# Designing a minibinder for an HPt domain, swap by swap

The target is an HPt domain-containing protein from a Marinilabiliales bacterium.

Target sequence: MDRQTKIVDLTYLKSMSEGNDELIKEMIDIFKKQIPEFLTEMNSFYEQGKFESLGALAHKAKSSVYIMGMSDLAAKLKDFELLAKKGEKQETYPNYIKEFEKSCAAAIDELDQLFS

Starting binder: GDRDRDRDRDRERERRREALQELLAELFQAALRGDPEFEALDDPELVLAMVEELSGEELDEEEKEDYRDDVEHRRELLAELLARRAQ

This is the structural model for those sequences.
Amino acid sequence: MDRQTKIVDLTYLKSMSEGNDELIKEMIDIFKKQIPEFLTEMNSFYEQGKFESLGALAHKAKSSVYIMGMSDLAAKLKDFELLAKKGEKQETYPNYIKEFEKSCAAAIDELDQLFS
Amino acid sequence: GDRDRDRDRDRERERRREALQELLAELFQAALRGDPEFEALDDPELVLAMVEELSGEELDEEEKEDYRDDVEHRRELLAELLARRAQ
Repeated sequence: MDRQTKIVDLTYLKSMSEGNDELIKEMIDIFKKQIPEFLTEMNSFYEQGKFESLGALAHKAKSSVYIMGMSDLAAKLKDFELLAKKGEKQETYPNYIKEFEKSCAAAIDELDQLFS
Repeated sequence: GDRDRDRDRDRERERRREALQELLAELFQAALRGDPEFEALDDPELVLAMVEELSGEELDEEEKEDYRDDVEHRRELLAELLARRAQ
């Protein structure tokens, strides 16, 4: 019994792709590649103090995790986006990035098990 | 009474939500075919108007906000897919 608490929900992706397994796999591969890119850019914008850009990036990350059915993380990224675009509570930004990293790493592990 | 009107509104909202999802799936597939119809995703207000036309009903303000977010998420996903394929 390998099933545990599900992190991703592929319902949205399956509906959008109309059950095309190759398209589903392509979208998942894109997700896996996006995560390290998001993290690199989030940390860079944070270190440069480019908080409006950080907020715009959080918005894009929100869409990516939303598509993967990660509703709780999407809600946290919405909060992060709004704070960053206003430059408010800047001391919390590293924690938002860390939570994004942790949740996405767990999601990728789950996807690797489903598709290996 | 009020409960009957609430149930009718809930059923109507569900139908409009289903219309949105069908339209978004169609636009996404149009993009994969290279059909310029998908460009409607760049204009959330146009998509909302299309849902109102297809359903024959007006969206309330809460629905409009929610639907705009969904259109935007779909647009971002499509843009990323197309960018990655072009790479």

Every structure and binding effect described here is a computed prediction, and none has been measured.

## Step 1: Leu81Tyr+Arg85Tyr

What happens if tyrosine replaces both Leu81 and Arg85 in the binder's fourth helix?

Result: The pair is expected to hurt badly, so the starting design remains the template, the best binder so far and the basis for the next swap. In it, Leu81 rests against the target's Glu26 and Ile30, while Arg85 forms a salt bridge with that same glutamate. The variant has no reliable predicted placement on the target. Added bulk or lost charge could be responsible.

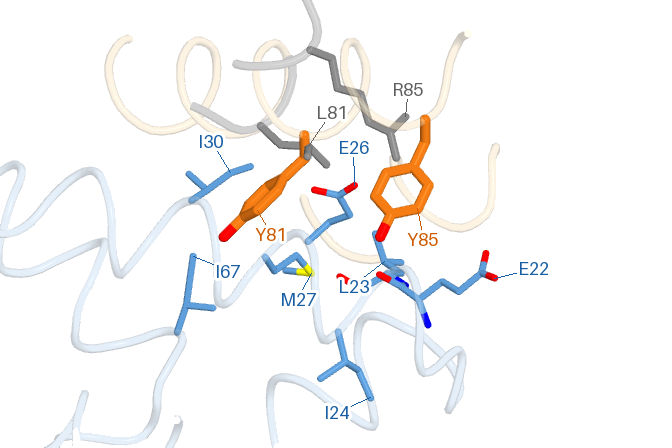
Leu81Tyr+Arg85Tyr near the target's Leu23, Glu26, Met27 and Ile30, with old side chains in gray, new ones in orange and target residues in blue. Throughout, dashed lines are the polar contacts of just the one model drawn; the text counts only contacts that most of the models share.

## Step 2: Leu32Phe

How does the binder's first helix respond to Leu32Phe?

Result: Predicted binding is about the same, and the template stands. Leu32 only grazes the target's Leu23, whereas the larger phenylalanine settles against it. The binder also shifts: its Gln21 gains hydrogen bonding to target Tyr12, but its His73 loses a hydrogen bond to target Ser63. The gains and losses may simply cancel.

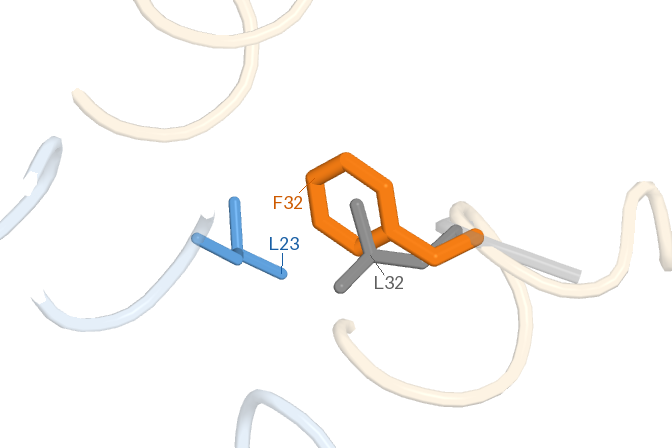
Leu32Phe beside the target's Leu23, with the old binder overlaid on the new pose.

## Step 3: Asp70Asn+Arg85Lys

What do Asp70Asn+Arg85Lys, both conservative swaps, do in the fourth helix?

Result: They are expected to hurt severely and are dropped. The binder's Asp70 hydrogen-bonds to target Tyr12, and its Arg85 pairs with target Glu26. Asparagine can still form hydrogen bonds and lysine is still positive, yet the model no longer finds a convincing complex. Either swap could be the cause.

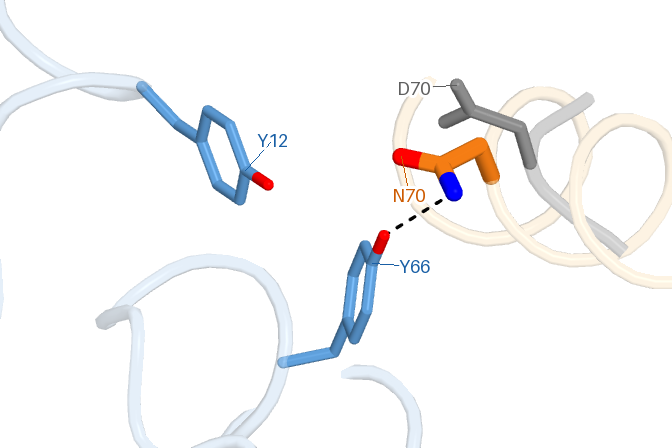
Asp70Asn with the target's Tyr12 and Tyr66.

## Step 4: Leu77Gln

What does Leu77Gln do in the middle of the same helix?

Result: Binding is expected to suffer greatly, so leucine stays. The binder's Leu77 nestles among the target's Met16, Met27 and Ile67, all hydrophobic. With glutamine, the binding arrangement becomes uncertain. The likely reason is that a polar amide gives up water on entering this patch and finds little to bond with in return.

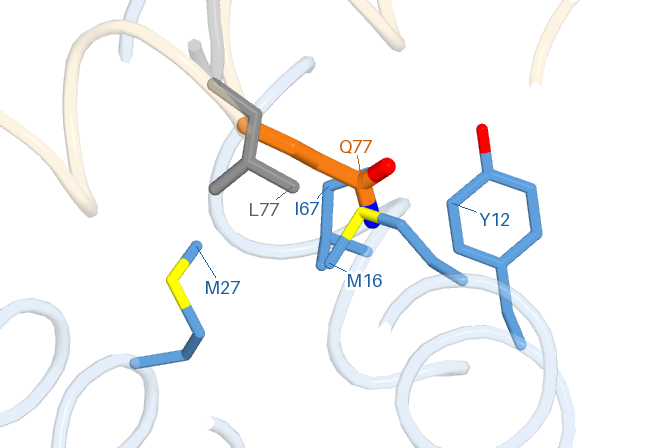
Leu77Gln overlaid on the template's pose, with the target's Tyr12, Met16, Met27 and Ile67.

## Step 5: Gln29Arg

Does Gln29Arg, in the first helix, change the picture?

Result: It is expected neither to help nor to hurt appreciably, and the template keeps glutamine. The binder's Gln29 hydrogen-bonds to the backbone of target Met16 and touches target Glu18. Arginine bonds to the backbone of target Ser15 instead and forms a salt bridge with Glu18. As the binder shifts, however, its Arg84 loses a salt bridge to target Glu37 and its Leu77 leaves target Ile67, which may offset the gain.

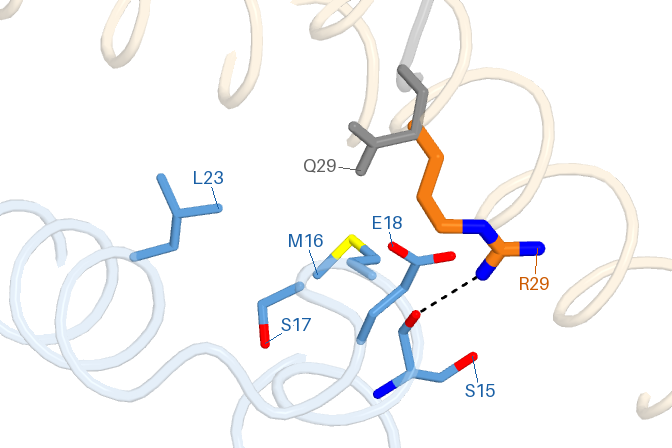
Gln29Arg beside the target's Ser15, Met16 and Glu18.

## Step 6: Asp69Lys

What comes of the charge reversal Asp69Lys in the fourth helix?

Result: This swap is expected to help a great deal, and the variant becomes the template. The binder's Asp69 hardly reaches target Lys78, while Lys69 lies against target His59, albeit near the like-charged target Lys85. The binder repositions, bringing its Gln21 against the target's Tyr12 and Tyr66 and giving up some packing along the fourth helix.

Lysine may suit the nearby target Glu81 better than aspartate does, or it may favor a better overall fit. The contacts alone do not explain so large a gain.

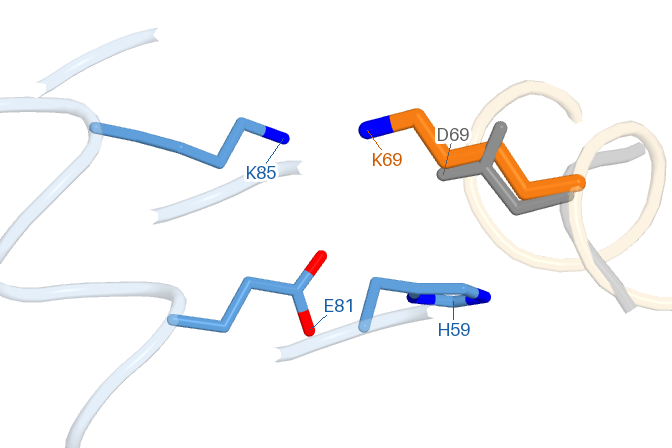
Asp69Lys with the target's His59, Glu81 and Lys85, the old binder overlaid on the new pose.

## Step 7: Glu12Arg+Arg85Gln

How does the new template take Glu12Arg in the first helix together with Arg85Gln in the fourth?

Result: The combination is expected to hurt substantially and is set aside. The binder's Glu12 has no lasting contact with the target, while its Arg85 still pairs with target Glu26. The variant cannot be placed with confidence. Neutral glutamine cannot make that salt bridge, which casts suspicion on position 85, though an indirect effect of Glu12Arg remains possible.

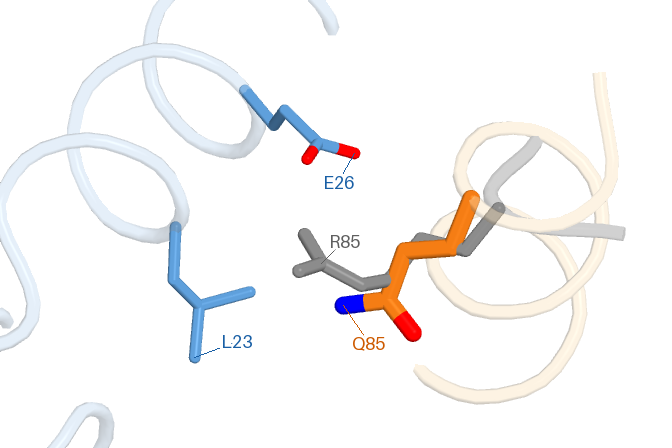
Arg85Gln overlaid on the template's pose, near the target's Leu23 and Glu26.

## Step 8: Phe28Leu+Arg85Met

What about Phe28Leu in the first helix alongside Arg85Met in the fourth?

Result: Predicted binding falls sharply, and neither swap is kept. The binder's Phe28 sits against the target's Met16 and Met27, whose flexible, sulfur-containing side chains are good partners for an aromatic ring. Leucine offers less surface, and methionine at binder position 85 has no charge for target Glu26. No dependable complex emerges, and the two effects cannot be separated.

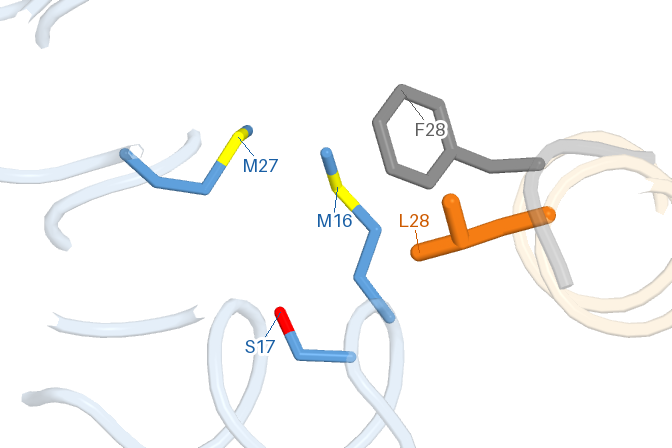
Phe28Leu overlaid on the template's pose, with the target's Met16, Ser17 and Met27.

## Step 9: Phe28Tyr

What is the effect of Phe28Tyr, which adds just a hydroxyl group?

Result: It is expected to hurt heavily, so phenylalanine stays. The binder's ring lies against the target's Met16 and Met27 in the template, but with tyrosine the model cannot settle on a placement. The site probably lacks the room or the polar partner that a hydroxyl needs.

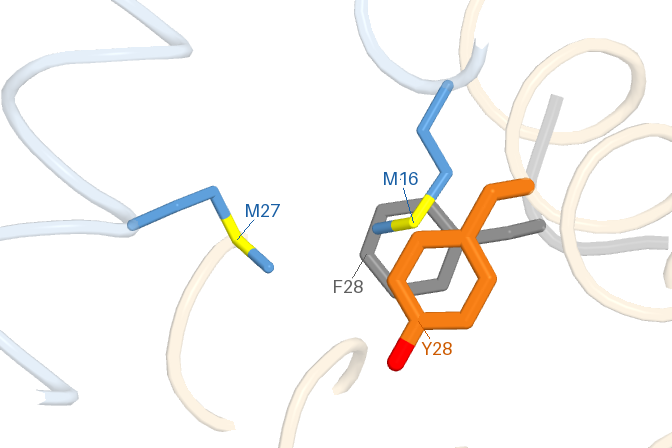
Phe28Tyr with the target's Met16 and Met27.

## Step 10: Gln21His+Gln29Arg

How do Gln21His+Gln29Arg fare together in the first helix?

Result: The pair is expected to help, and both swaps join Lys69 in the template. Like the glutamine before it, the binder's His21 touches the target's Tyr12 and Tyr66 and makes a backbone hydrogen bond with Tyr12, but it adds a hydrogen bond to Tyr66. The binder's Arg29 keeps glutamine's contacts with the target's Met16, Glu18 and Ser15 backbone, and bonds further to Ser15. Binder Ala25 also comes to rest on target Met16.

The extra hydrogen bonding plausibly secures this helix. Gln29Arg made little difference in step 5, but that was on another template, so neither swap can claim the credit alone.

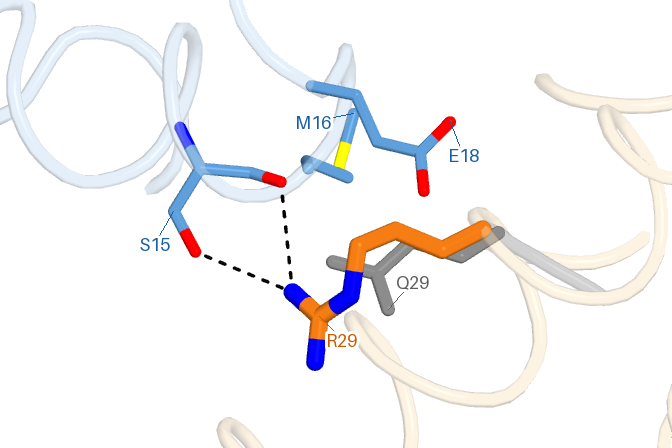
Gln29Arg with the target's Ser15, Met16 and Glu18.

## Step 11: Glu80Asp

What does shortening a fourth-helix side chain with Glu80Asp do?

Result: It is expected to hurt markedly, and the template is unchanged. The binder's Glu80 leans on target Ile30, whereas aspartate makes no stable contact. The binder shifts, and its Ala25 loses touch with target Met16. The charge is the same, so shorter reach or aspartate's weaker preference for helices may be to blame.

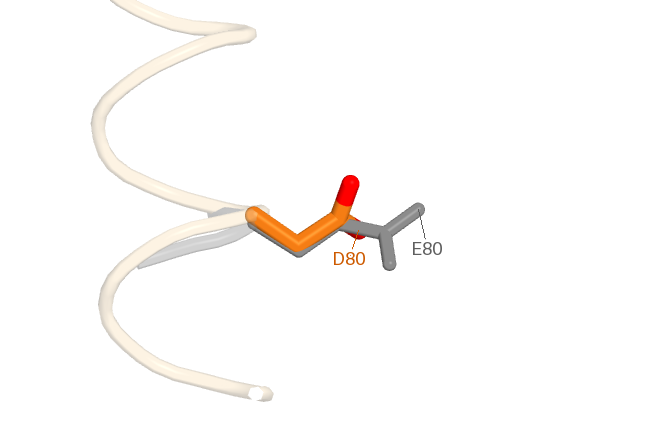
Glu80Asp with the old binder overlaid on the new pose and no target residue close enough to be drawn.

## Step 12: Ala25Tyr

How does the first helix handle Ala25Tyr?

Result: A large loss in binding is predicted, so alanine is retained. The binder's Ala25 tucks its methyl group against the target's Tyr12 and Met16. The tyrosine variant has no trustworthy bound structure, probably because a large ring cannot fit where the two proteins approach so closely.

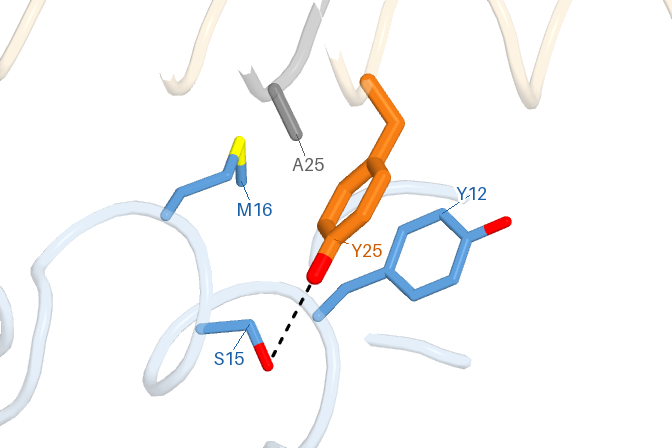
Ala25Tyr with the target's Tyr12, Ser15 and Met16.

## Step 13: His73Phe+Arg74Tyr

What follows from the neighboring fourth-helix swaps His73Phe+Arg74Tyr?

Result: Little change in binding is expected, and the template stays. The binder's His73 touches target Ser63 and hydrogen-bonds to target Ser64. Phenylalanine gives up that bond but lies against both serines and target Lys60. The binder's Tyr74 reproduces what Arg74 did, hydrogen-bonding to target Tyr12 and contacting the target's Tyr12, Met16 and Ile67. This suggests that positive charge is not essential at position 74, at least in this pairing.

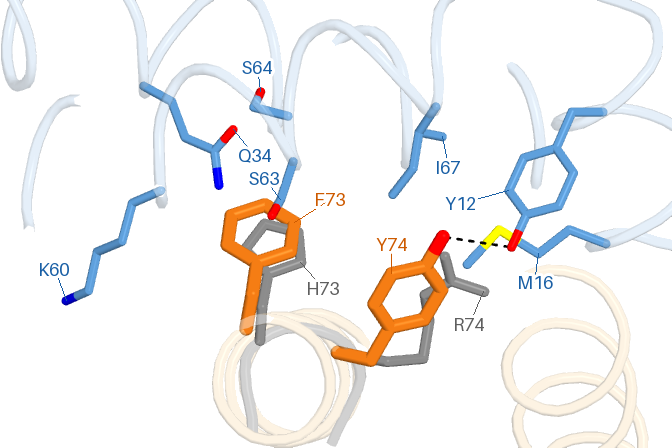
His73Phe+Arg74Tyr among the target's Tyr12, Met16, Lys60, Ser63, Ser64 and Ile67.

## Step 14: Glu80Ile+Arg84Ala

Where does Glu80Ile+Arg84Ala, further along that helix, leave the design?

Result: These swaps are expected to hurt considerably and go no further. The binder's Ile80 preserves glutamate's contact with target Ile30, and its Leu81 now reaches that residue too. Ala84, however, loses the salt bridge that binder Arg84 made with target Asp29, along with its own contact with Ile30. That loss is a plausible cause, although isoleucine may contribute despite keeping its contact.

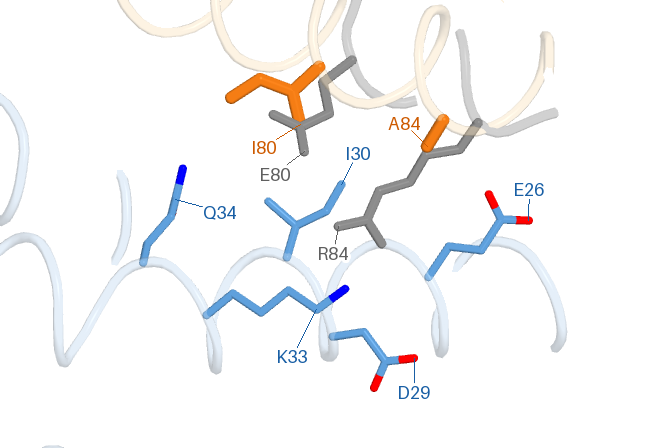
Glu80Ile+Arg84Ala near the target's Glu26, Asp29, Ile30, Lys33 and Gln34.

## Step 15: His73Met+Leu81Phe

How does the fourth helix respond to His73Met+Leu81Phe?

Result: Binding is expected to be hurt badly, and the template stands. The binder's His73 meets the target's Ser63 and Ser64, while its Leu81 fits against the target's Leu23, Glu26 and Met27. The variant yields no credible complex. Position 73 accepted phenylalanine in step 13, and a ring at 81 also featured in the loss at step 1, so crowding at 81 is a reasonable but untested explanation.

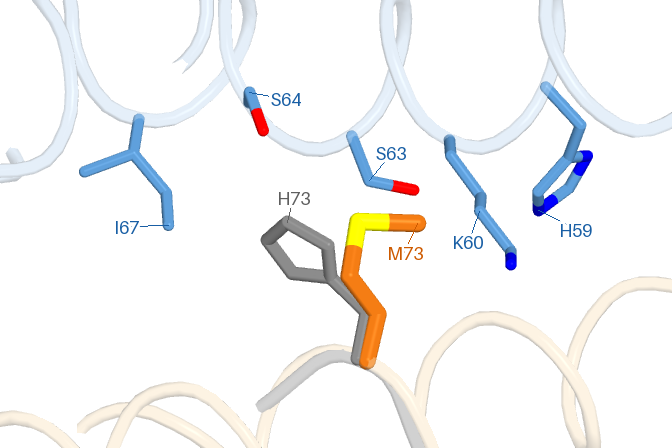
His73Met overlaid on the template's pose, with the target's His59, Lys60, Ser63 and Ser64.

## Step 16: Arg85Tyr

What does Arg85Tyr do on its own, near the end of the fourth helix?

Result: It is expected to hurt greatly, so arginine remains. In this template the binder's Arg85 rests on target Leu23, without its earlier salt bridge to target Glu26. Even so, tyrosine leaves the binder's placement unresolved. Variants carrying lysine, glutamine or methionine here also fared poorly, though always with another swap. Arginine's particular shape and charge may both matter beside this acidic stretch of the target.

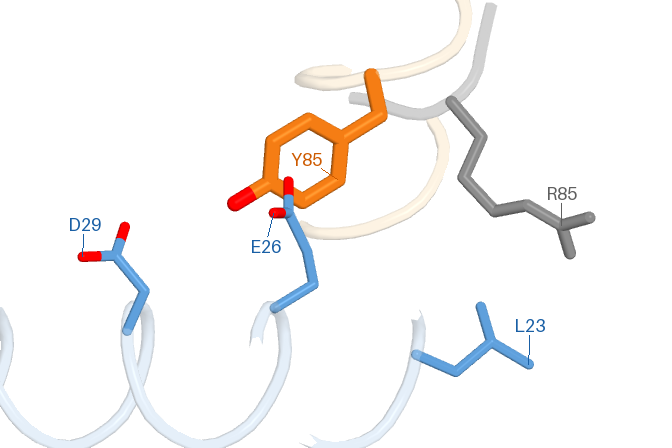
Arg85Tyr overlaid on the template's pose, near the target's Leu23, Glu26 and Asp29.

## Step 17: His21Phe+Arg29Lys

What happens in the first helix with His21Phe+Arg29Lys?

Result: The pair is expected to hurt and is not adopted. The binder's Phe21 still touches the target's Tyr12 and Tyr66 and keeps the backbone hydrogen bond, but it loses histidine's bond to Tyr66. Binder Lys29 stays against the target's Met16 and Glu18 but no longer bonds to Ser15. With most packing preserved, the missing hydrogen bonds are the likely cause, though each swap's share is unknown.

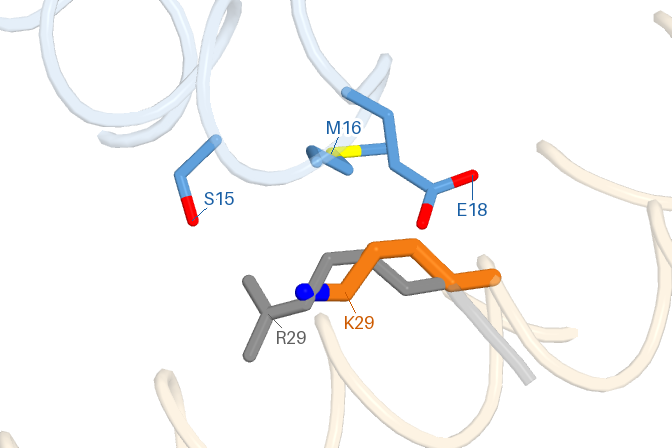
Arg29Lys with the target's Ser15, Met16 and Glu18.

## Step 18: Asp66Met+Glu80Val

What if Asp66Met+Glu80Val makes two acidic positions in the fourth helix hydrophobic?

Result: This is expected to hurt severely, and neither swap is kept. The binder's Asp66 hydrogen-bonds to target His59 and forms a salt bridge with target Lys62, despite sitting near target Glu81. Methionine cannot supply that pairing. Valine, meanwhile, is shorter and less suited to a helix than binder Glu80, which touches target Ile30. The variant has no well-defined binding mode, and either swap could be responsible.

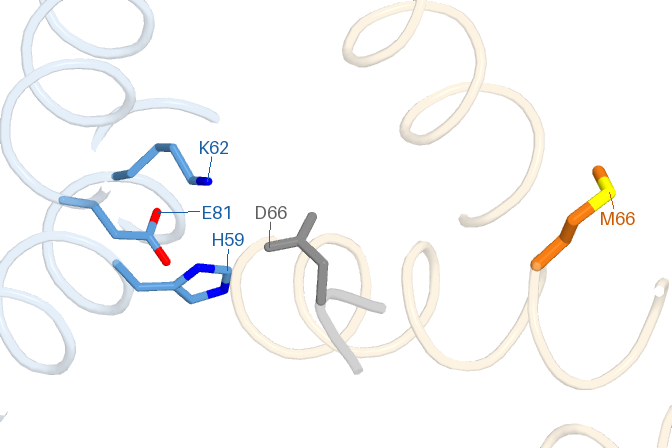
Asp66Met overlaid on the template's pose, with the target's His59, Lys62 and Glu81.

## The final design

The best design carries Gln21His+Gln29Arg+Asp69Lys. It is predicted to bind far better than the starting binder, with a confidently modelled interface formed by its first and fourth helices.

Final binder: GDRDRDRDRDRERERRREALHELLAELFRAALRGDPEFEALDDPELVLAMVEELSGEELDEEEKEDYRKDVEHRRELLAELLARRAQ

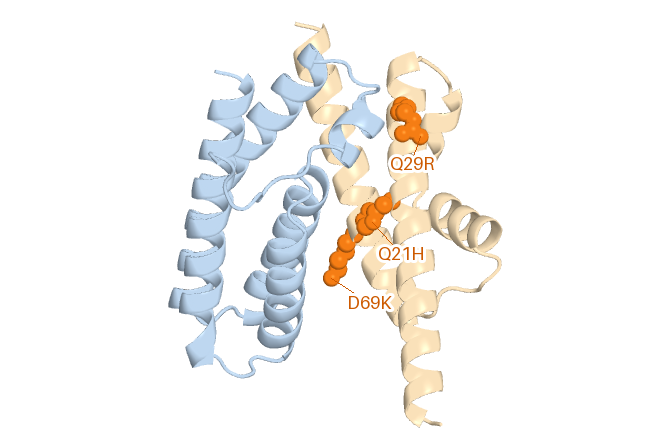
The final complex, with the target in pale blue, the binder in pale orange and side chains that differ from the start as orange spheres.

## What this target wants

The predictions favor a snug hydrophobic center, with the binder's Ala25, Phe28, Leu77 and Leu81 covering the target's Tyr12, Met16, Leu23, Met27 and Ile30. They argue against bulk at 25, a hydroxyl on the ring at 28, a polar amide at 77 and, less directly, an aromatic ring at 81.

Around that center, they favor lysine over aspartate at binder position 69, the largest gain seen, and the hydrogen-bonding pair His21 and Arg29 facing the target's Tyr66 and Ser15. The binder's Glu80 and Arg85 are best left alone. Evidence from paired swaps also supports keeping its Asp66 opposite target Lys62, its Asp70 near target His59 and Ser63, and its Arg84 opposite target Asp29. Binder positions 32, 73 and 74 appear more forgiving, accepting aromatic side chains with no predicted gain.